# Antibody variants against the CARD domain of rat nucleolar protein 3

The target was the caspase recruitment domain (CARD) of rat nucleolar protein 3, and the binder was an antibody Fv.

Target sequence: MQERPSETIDRERKRLVETLQADSGLLLDALVARGVLTGPEYEALDALPDAERRVRRLLLLVQSKGEAACQELLRCAQQTVSMPDPAWDWQH

Starting design: VH: EVQLVQSGAEVKKPGSSVKVSCKASGGSFRNYLHSWVRQAPGQGLEWMGGIFLLLNSINYAQKFQGRVTITADESTSTAYMELSSLRSEDTAVYYCARTDMEDGRTDSWGQGTLVTVSS VL: NFMLTQPHSVSESPGKTVTISCTRSSGKIGIFDVYWYQQRPGSAPTTVIYRDNKRPSGVPDRFSGSIDSSSNSASLTISGLKTEDEADYYCQSKGGPLRPKVFGGGTKLTVL

Modelled complex:
Amino acid sequence: MQERPSETIDRERKRLVETLQADSGLLLDALVARGVLTGPEYEALDALPDAERRVRRLLLLVQSKGEAACQELLRCAQQTVSMPDPAWDWQH
Amino acid sequence: EVQLVQSGAEVKKPGSSVKVSCKASGGSFRNYLHSWVRQAPGQGLEWMGGIFLLLNSINYAQKFQGRVTITADESTSTAYMELSSLRSEDTAVYYCARTDMEDGRTDSWGQGTLVTVSS
Amino acid sequence: NFMLTQPHSVSESPGKTVTISCTRSSGKIGIFDVYWYQQRPGSAPTTVIYRDNKRPSGVPDRFSGSIDSSSNSASLTISGLKTEDEADYYCQSKGGPLRPKVFGGGTKLTVL
């Protein structure tokens, strides 16, 4: 049985927070480009000085938007990290 | 400062129900995970369930599924836990706890509510 | 899904170091954040360690937390033991908001 994207985010939350901090700005740009984040949401997240808090707030915000948004976050996360981990297989 | 204030102690008969309230102050109520945890006399902590309004999520521990109902009233910043079909084994102190799921550092506990189930 | 097993009790002398273990029965211990709580008689629990190894404001640095992947366990270490540290200690696995939370069985620490 396949896990929903929001549940995948929850299962991988600790790892996502740890790995996305260095690339959080690039991830935000990608999510705006794909229509997941609005301009005001981008600006509020970008204004946070702490990258860890930015990622934690982003994950909660995306989960609150529903499964399609969660799917896009997982896709963008895999494509935007500077050092992709081959073990990152959210979709298989 | 974040405070969780619970309703007072209750004495109940077997077969009845109890509803414990937990009023939160400080912070945005919907942005916190509100959990219920109980502790029978001389026993350990037991997580019963929780509600997180931001994600419209309610979860129950398997042991309590079907007997516990957790609700919240955002307008009064109050969470509720109702336990039905009470038995003497349900005699315990019931705690509410609040976790800031964004920051992860904030973990506040109410003062506890003693529920005694006796005939 | 899984259990967290703690020793029922531990004891040690003032000034010494004690370690309380928290072993996960299935799945990896570090997949979710581990929290540690202190509970004195008649009081609500208070957090002494959050997210594996971090201390809330006001918790002395003689309290530390760690994860050991090889034994699939978390540990709370209290150095320079004081009589005021005598309490019950609980570990907890905290997944994200869509997941149940799990407590360990608790450990009574006696400082003799």
């Amino acid at each position: 049985m396949q896990e929903r994207p929001s549940e995948t985010i929850d299962r991988e939350r600790k790892r996502l927070v740890e790995t996305l901090q260095a690339d959080s700005g690039l991830l935000l740009d990608a999510l705006v480009a794909r229509g997941v984040l609005t301009g005001p949401e981008y600006e509020a997240l970008d204004a946070l000085p702490d990258a860890e808090r930015r990622v934690r707030r982003l994950l909660l915000l995306v989960q609150s938007k529903g499964e399609a948004a969660c799917q896009e976050l997982l896709r963008c996360a895999q494509q935007t990290v500077s050092m992709p981990d081959p073990a990152w297989d959210w979709q298989h | 400062e974040v405070q969780l204030v619970q309703s007072g102690a209750e004495v109940k008969k077997p077969g009845s129900s109890v509803k414990v309230s937990c009023k939160a102050s400080g912070g945005s109520f919907r942005n916190y995970l509100h959990s219920w945890v109980r502790q029978a006399p001389g026993q350990g902590l037991e997580w019963m369930g929780g509600i997180f309004l931001l994600l419209n999520s309610i979860n129950y521990a398997q042991k309590f599924q079907g007997r516990v109902t957790i609700t919240a009233d955002e307008s009064t910043s109050t969470a509720y836990m109702e336990l039905s079909s009470l038995r003497s084994e349900d005699t315990a102190v019931y705690y509410c706890a609040r976790t800031d799921m964004e920051d992860g550092r904030t973990d506040s506990w109410g003062q506890g509510t003693l529920v005694t189930v006796s005939s | 899904n899984f259990m967290l097993t703690q020793p029922h009790s531990v004891s040690e002398s003032p000034g010494k170091t004690v370690t309380i273990s928290c072993t996960r029965s299935s799945g990896k211990i570090g997949i979710f954040d581990v929290y540690w709580y202190q509970q004195r008689p008649g009081s609500a629990p208070t957090t002494v360690i959050y997210r594996d190894n971090k201390r809330p404001s006001g918790v002395p640095d003689r309290f530390s937390g760690s994860i050991d992947s090889s034994s699939n366990s978390a540990s709370l270490t209290i150095s320079g033991l004081k009589t005021e540290d005598e309490a019950d200690y609980y570990c907890q696995s905290k997944g994200g908001p869509l997941r149940p939370k799990v407590f360990g069985g608790g450990t009574k620490l006696t400082v003799l």

The site was a largely basic helical surface comprising Asp10, Arg11, Arg13, Lys14, Glu52, Arg53, Arg56, Arg57, Leu60, Gln63 and Ser64. Residues are numbered sequentially along each chain, without an antibody numbering scheme. All structures and binding changes came from a model's assessment of each variant's predicted interface, and none was measured.

## 1. Light-chain L98K

Light-chain L98K, in CDR-L3, made a far poorer predicted binder. Leu98 had rested against target Ser6, Glu7 and Asp10, with a backbone hydrogen bond to Asp10. Lysine lost all of these contacts and sat near target Arg4, so lost packing and charge repulsion probably both contributed. The starting design remained the parent sequence.

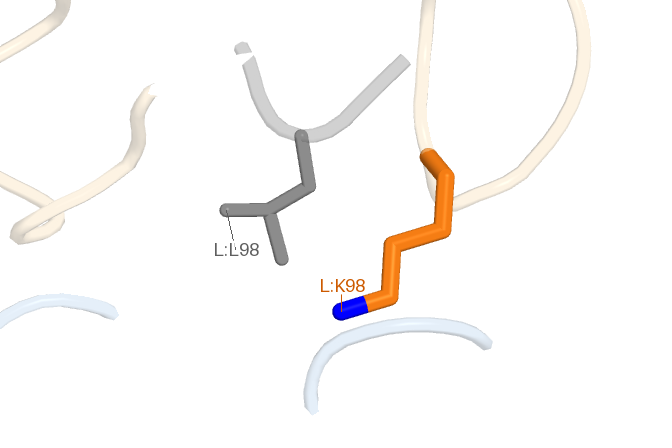
Light-chain L98K, with the old binder laid onto the new pose, the old side chain gray and the new one orange; target residues, otherwise blue, were too distant to draw. Only one of the repeated predictions is pictured each time, with dashes for its possible hydrogen bonds; some don't hold up in repeat predictions, and the text doesn't count them.

## 2. Heavy-chain G104E

Predicted affinity increased with heavy-chain G104E in CDR-H3. Glycine had made no lasting contact, whereas glutamate formed salt bridges with target Arg13 and Arg56 and lay against the latter. Neighbouring heavy-chain Asp103 also gained a bridge to target Arg53. An acid apparently suited this cluster of arginines, and the replacement entered the parent sequence.

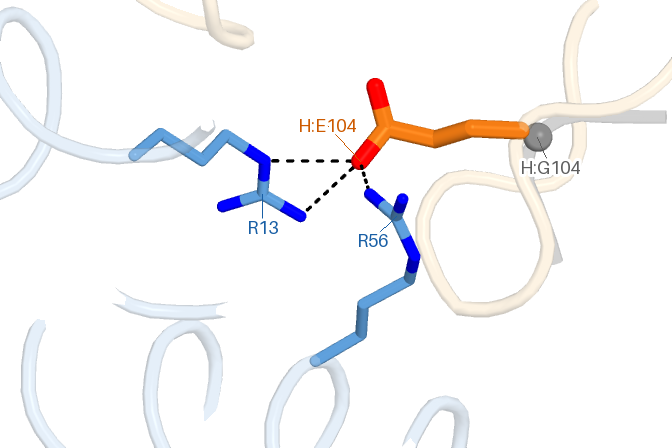
Heavy-chain G104E with target Arg13 and Arg56.

## 3. Heavy-chain M101I and E104G, light-chain I31D

Heavy-chain M101I and E104G with light-chain I31D left predicted affinity about the same. Ile101 kept methionine's packing against target Leu60 but lost a backbone hydrogen bond to Arg13, while light-chain position 31 stayed peripheral. Removing Glu104 erased its salt bridges, although light-chain Asp33 gained one to target Arg56, which may have compensated. The parent sequence was retained.

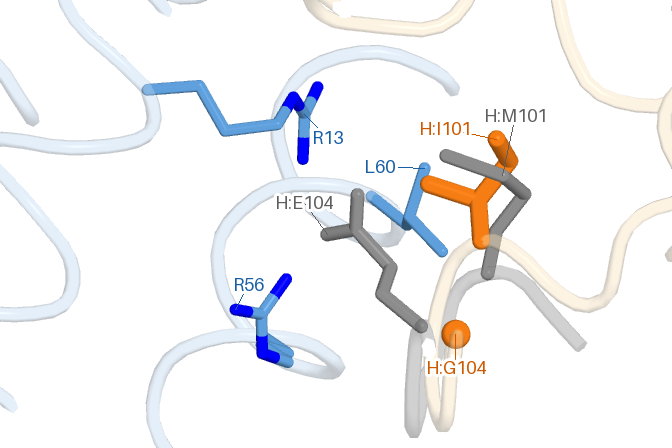
Heavy-chain M101I and E104G with target Arg13, Arg56 and Leu60.

## 4. Light-chain R99K

The light-chain R99K variant was a comparable predicted binder. Arginine had leaned on target Asp10, while lysine found no consistent partner. In the heavy chain, Glu102 and Asp103 lost their bridges to target Arg53, and Glu102 settled against target Arg56 and Leu60. The arginine's contact seemed dispensable, but the parent sequence stayed as it was.

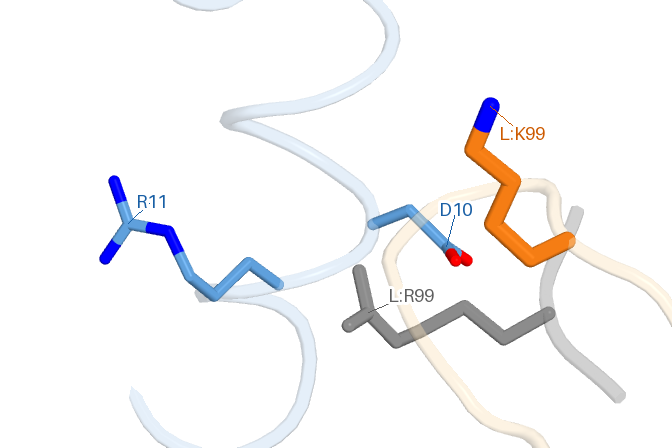
Light-chain R99K with target Asp10 and Arg11.

## 5. Heavy-chain D103E, light-chain I31D and L98F

Predicted affinity held steady with heavy-chain D103E plus light-chain I31D and L98F. The longer Glu103 bridged target Arg56 as well as Arg53, while heavy-chain Glu102 lost its Arg53 bridge. Light-chain Asp31 only grazed the target. Phe98 lacked leucine's backbone hydrogen bond but covered target Ser6, Glu7 and Asp10, suggesting that another hydrophobic residue could serve where lysine had not. None of the three was kept.

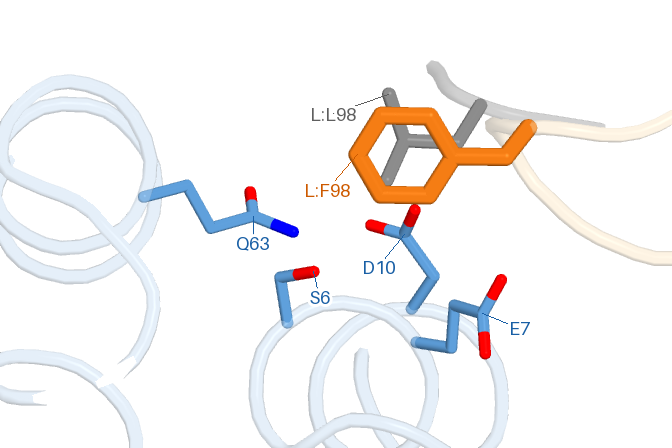
Light-chain L98F with target Ser6, Glu7, Asp10 and Gln63.

## 6. Heavy-chain M101Y and D103Q, light-chain P97N

Combining heavy-chain M101Y and D103Q with light-chain P97N gave a poorer predicted binder. Tyr101 still met target Leu60 but lost the backbone hydrogen bond to Arg13. Neutral Gln103 could not form a salt bridge with target Arg53, and heavy-chain Glu102 lost its bridge there too. Asn97 exchanged proline's packing on target Asp10 and Arg13 for hydrogen bonds to Asp10 and Gln63. The losses may have outweighed these gains, though no single replacement could be blamed. All were discarded.

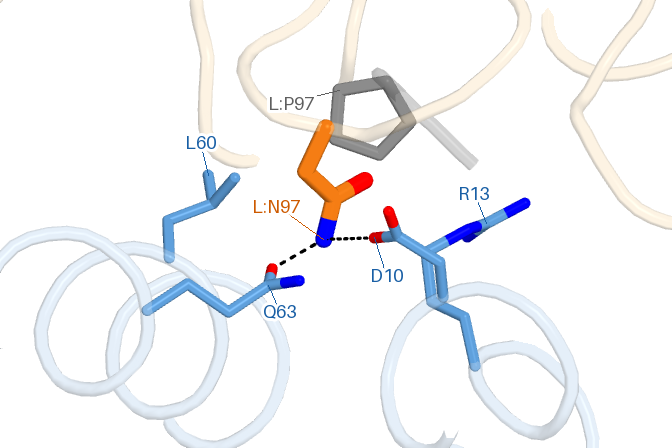
Light-chain P97N with target Asp10, Arg13, Leu60 and Gln63.

## 7. Light-chain G95E, P97S and R99K

Light-chain G95E, P97S and R99K together produced a better predicted binder. Where proline had only packed against target Asp10 and Arg13, Ser97 made a backbone hydrogen bond to Asp10 and a hydrogen bond to Arg13. Position 95 remained without a stable contact, and Lys99 merely brushed target Asp10. Serine's bonds were a plausible explanation, but the trial did not isolate them. All three replacements joined the parent sequence.

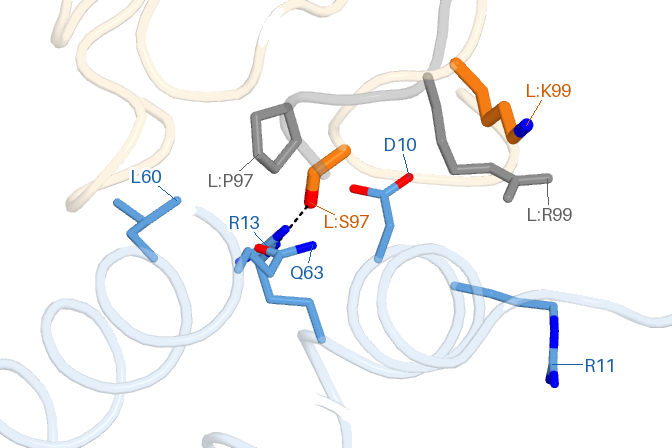
Light-chain P97S and R99K with target Asp10, Arg11, Arg13, Leu60 and Gln63.

## 8. Light-chain K99R

Restoring arginine through light-chain K99R made no appreciable difference to predicted affinity. Either side chain only skimmed target Asp10, and no other contacts changed. This pointed to G95E, P97S or both as the source of the preceding gain. The parent sequence kept Lys99.

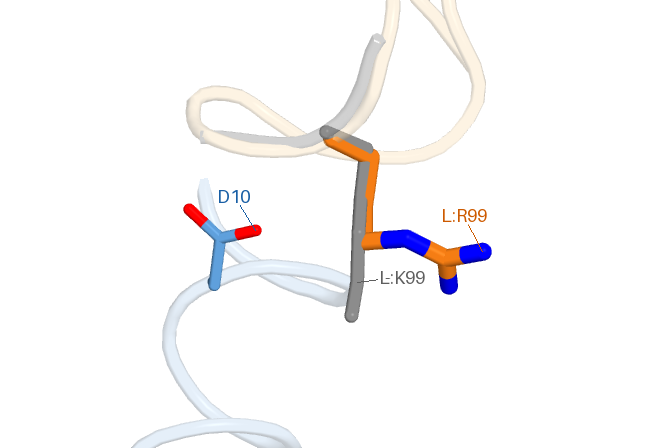
Light-chain K99R with target Asp10.

## 9. Light-chain G30S, K94S and P100N

With light-chain G30S, K94S and P100N, predicted affinity increased slightly. Ser30 in CDR-L1 preserved glycine's backbone hydrogen bond to target Lys14, and positions 94 and 100 had no persistent target contact before or after. The contacts did not explain the gain. This variant became the parent sequence.

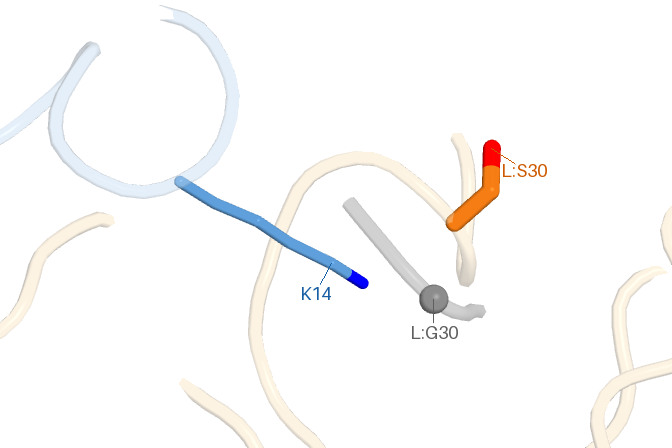
Light-chain G30S with target Lys14.

## 10. Heavy-chain M101D and E102D, light-chain S97K

Predicted affinity decreased with heavy-chain M101D and E102D plus light-chain S97K. Asp101 gave up methionine's contact with target Leu60. The shorter Asp102 bridged target Arg56 instead of Arg53 and Arg57, while heavy-chain Glu104 switched from Arg56 to Arg53. Lys97 lost serine's hydrogen bond to target Arg13. Any of these changes might have contributed, and the parent sequence stood.

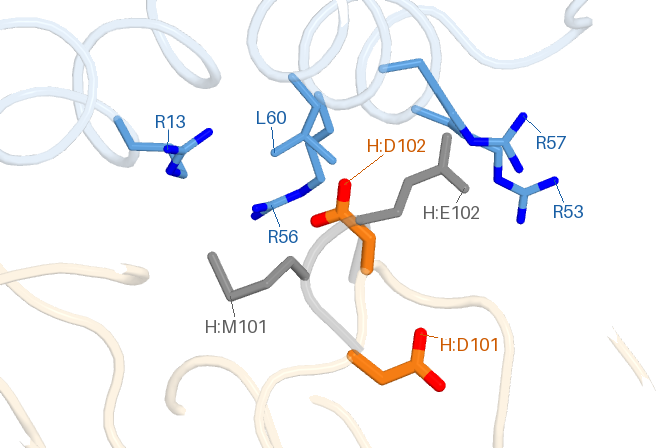
Heavy-chain M101D and E102D with target Arg13, Arg53, Arg56, Arg57 and Leu60.

## 11. Heavy-chain M101W

Heavy-chain M101W alone yielded a poorer predicted binder. Tryptophan retained the contact with target Leu60 and added one with Arg13, so lost contacts were not the explanation. A bulky ring may have fitted less comfortably than flexible methionine, consistent with the tyrosine variant in trial 6. Met101 was retained.

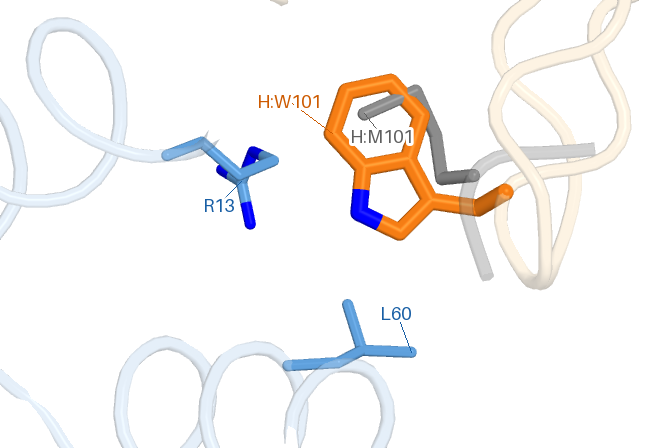
Heavy-chain M101W with target Arg13 and Leu60.

## 12. Heavy-chain M101I, light-chain F32E and D33Q

Predicted affinity was essentially unchanged by heavy-chain M101I with light-chain F32E and D33Q. Ile101 made only glancing contact with target Arg13 and Leu60. Glu32 traded phenylalanine's packing against target Arg11 for a backbone hydrogen bond to Lys14, and Gln33 touched Lys14 without aspartate's salt bridge. New contacts from heavy-chain Leu54 to target Leu60 and heavy-chain Glu102 to target Arg56 may have offset the losses. Nothing was carried forward.

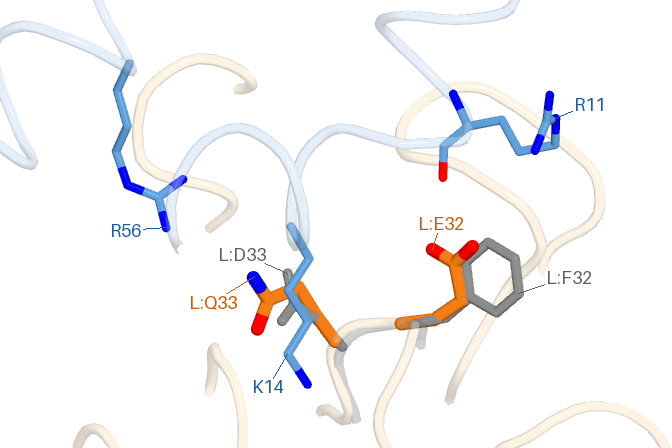
Light-chain F32E and D33Q with target Arg11, Lys14 and Arg56.

## 13. Light-chain S97W

Light-chain S97W decreased predicted affinity. Tryptophan spread across target Asp10, Arg13 and Leu60 but made neither of serine's hydrogen bonds. Heavy-chain Met101 also lost contact with target Leu60, and heavy-chain Glu102 lost its bridge to target Arg53. The position appeared better suited to a small polar residue, and Ser97 stayed.

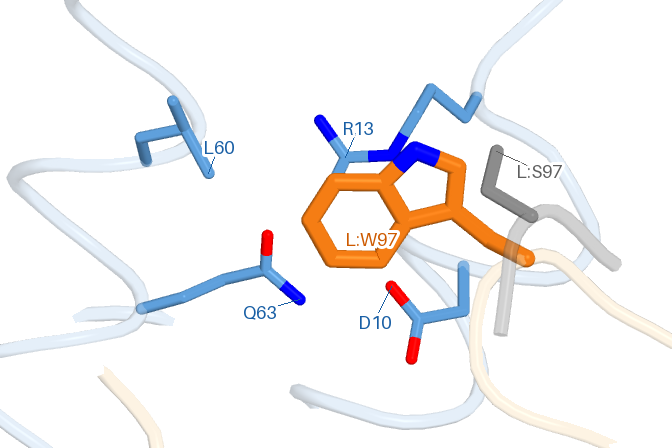
Light-chain S97W with target Asp10, Arg13, Leu60 and Gln63.

## 14. Heavy-chain L55K and D103Q, light-chain D33E

Heavy-chain L55K and D103Q with light-chain D33E gave neither a better nor a poorer predicted binder. In CDR-H2, Lys55 left leucine's partners, target Gln63 and Ser64, for hydrogen bonds to Ser6 and a salt bridge to Asp10. Heavy-chain position 103 remained marginal. Glu33 bridged target Arg56 instead of Lys14, and light-chain Ser97 lost its backbone bond to target Asp10. Gains and losses seemingly balanced, and the parent sequence was kept.

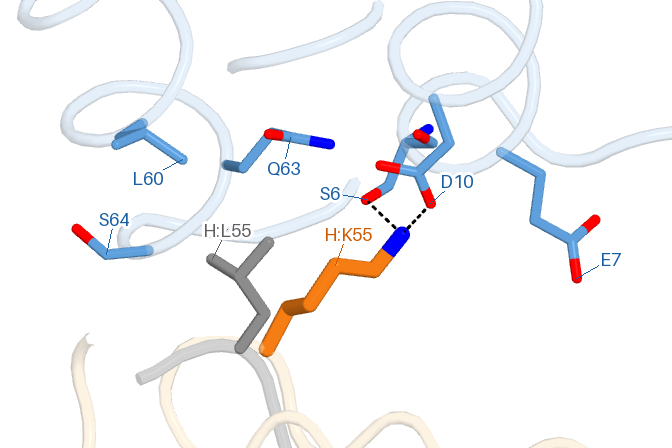
Heavy-chain L55K with target Ser6, Glu7, Asp10, Leu60, Gln63 and Ser64.

## The best design and what the predictions favored

The best design came from trial 9 and was a far better predicted binder than the start, with a confidently modelled interface. It carried heavy-chain G104E and light-chain G30S, K94S, G95E, P97S, R99K and P100N.

Final design: VH: EVQLVQSGAEVKKPGSSVKVSCKASGGSFRNYLHSWVRQAPGQGLEWMGGIFLLLNSINYAQKFQGRVTITADESTSTAYMELSSLRSEDTAVYYCARTDMEDERTDSWGQGTLVTVSS VL: NFMLTQPHSVSESPGKTVTISCTRSSGKISIFDVYWYQQRPGSAPTTVIYRDNKRPSGVPDRFSGSIDSSSNSASLTISGLKTEDEADYYCQSSEGSLKNKVFGGGTKLTVL

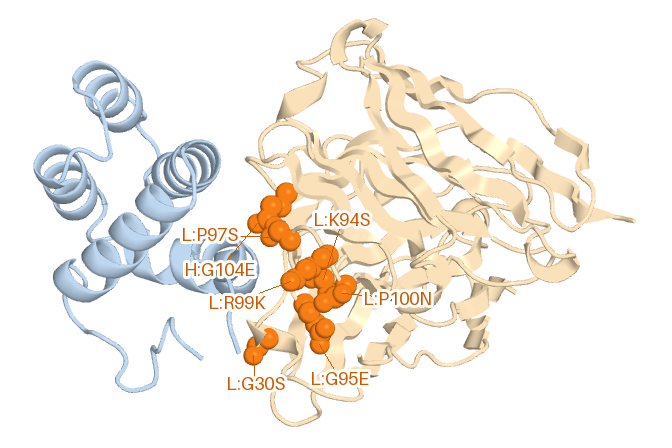
The final complex, with the target pale blue, the binder pale orange and side chains differing from the start as orange spheres.

The predictions favored acids facing the target's basic residues. Heavy-chain Glu102 paired with Arg53 and Arg57, heavy-chain Glu104 with Arg56, and light-chain Asp33 and Asp52 with Lys14. Glu104 supplied the only gain traced to a single replacement, although its removal was tolerated in one combination. Beside these charges, hydrophobic heavy-chain Phe52, Leu54, Leu55 and Met101 covered target Leu60, Gln63 and Ser64.

Around target Asp10 and Arg13, the predictions favored a small hydrogen-bonding residue at light-chain position 97 and a hydrophobic one at 98, while 99 accepted lysine or arginine. Heavy-chain position 101 suited methionine, with isoleucine tolerated in combinations. The clearest choices to avoid were tryptophan at heavy-chain 101 or light-chain 97 and, above all, lysine at light-chain 98.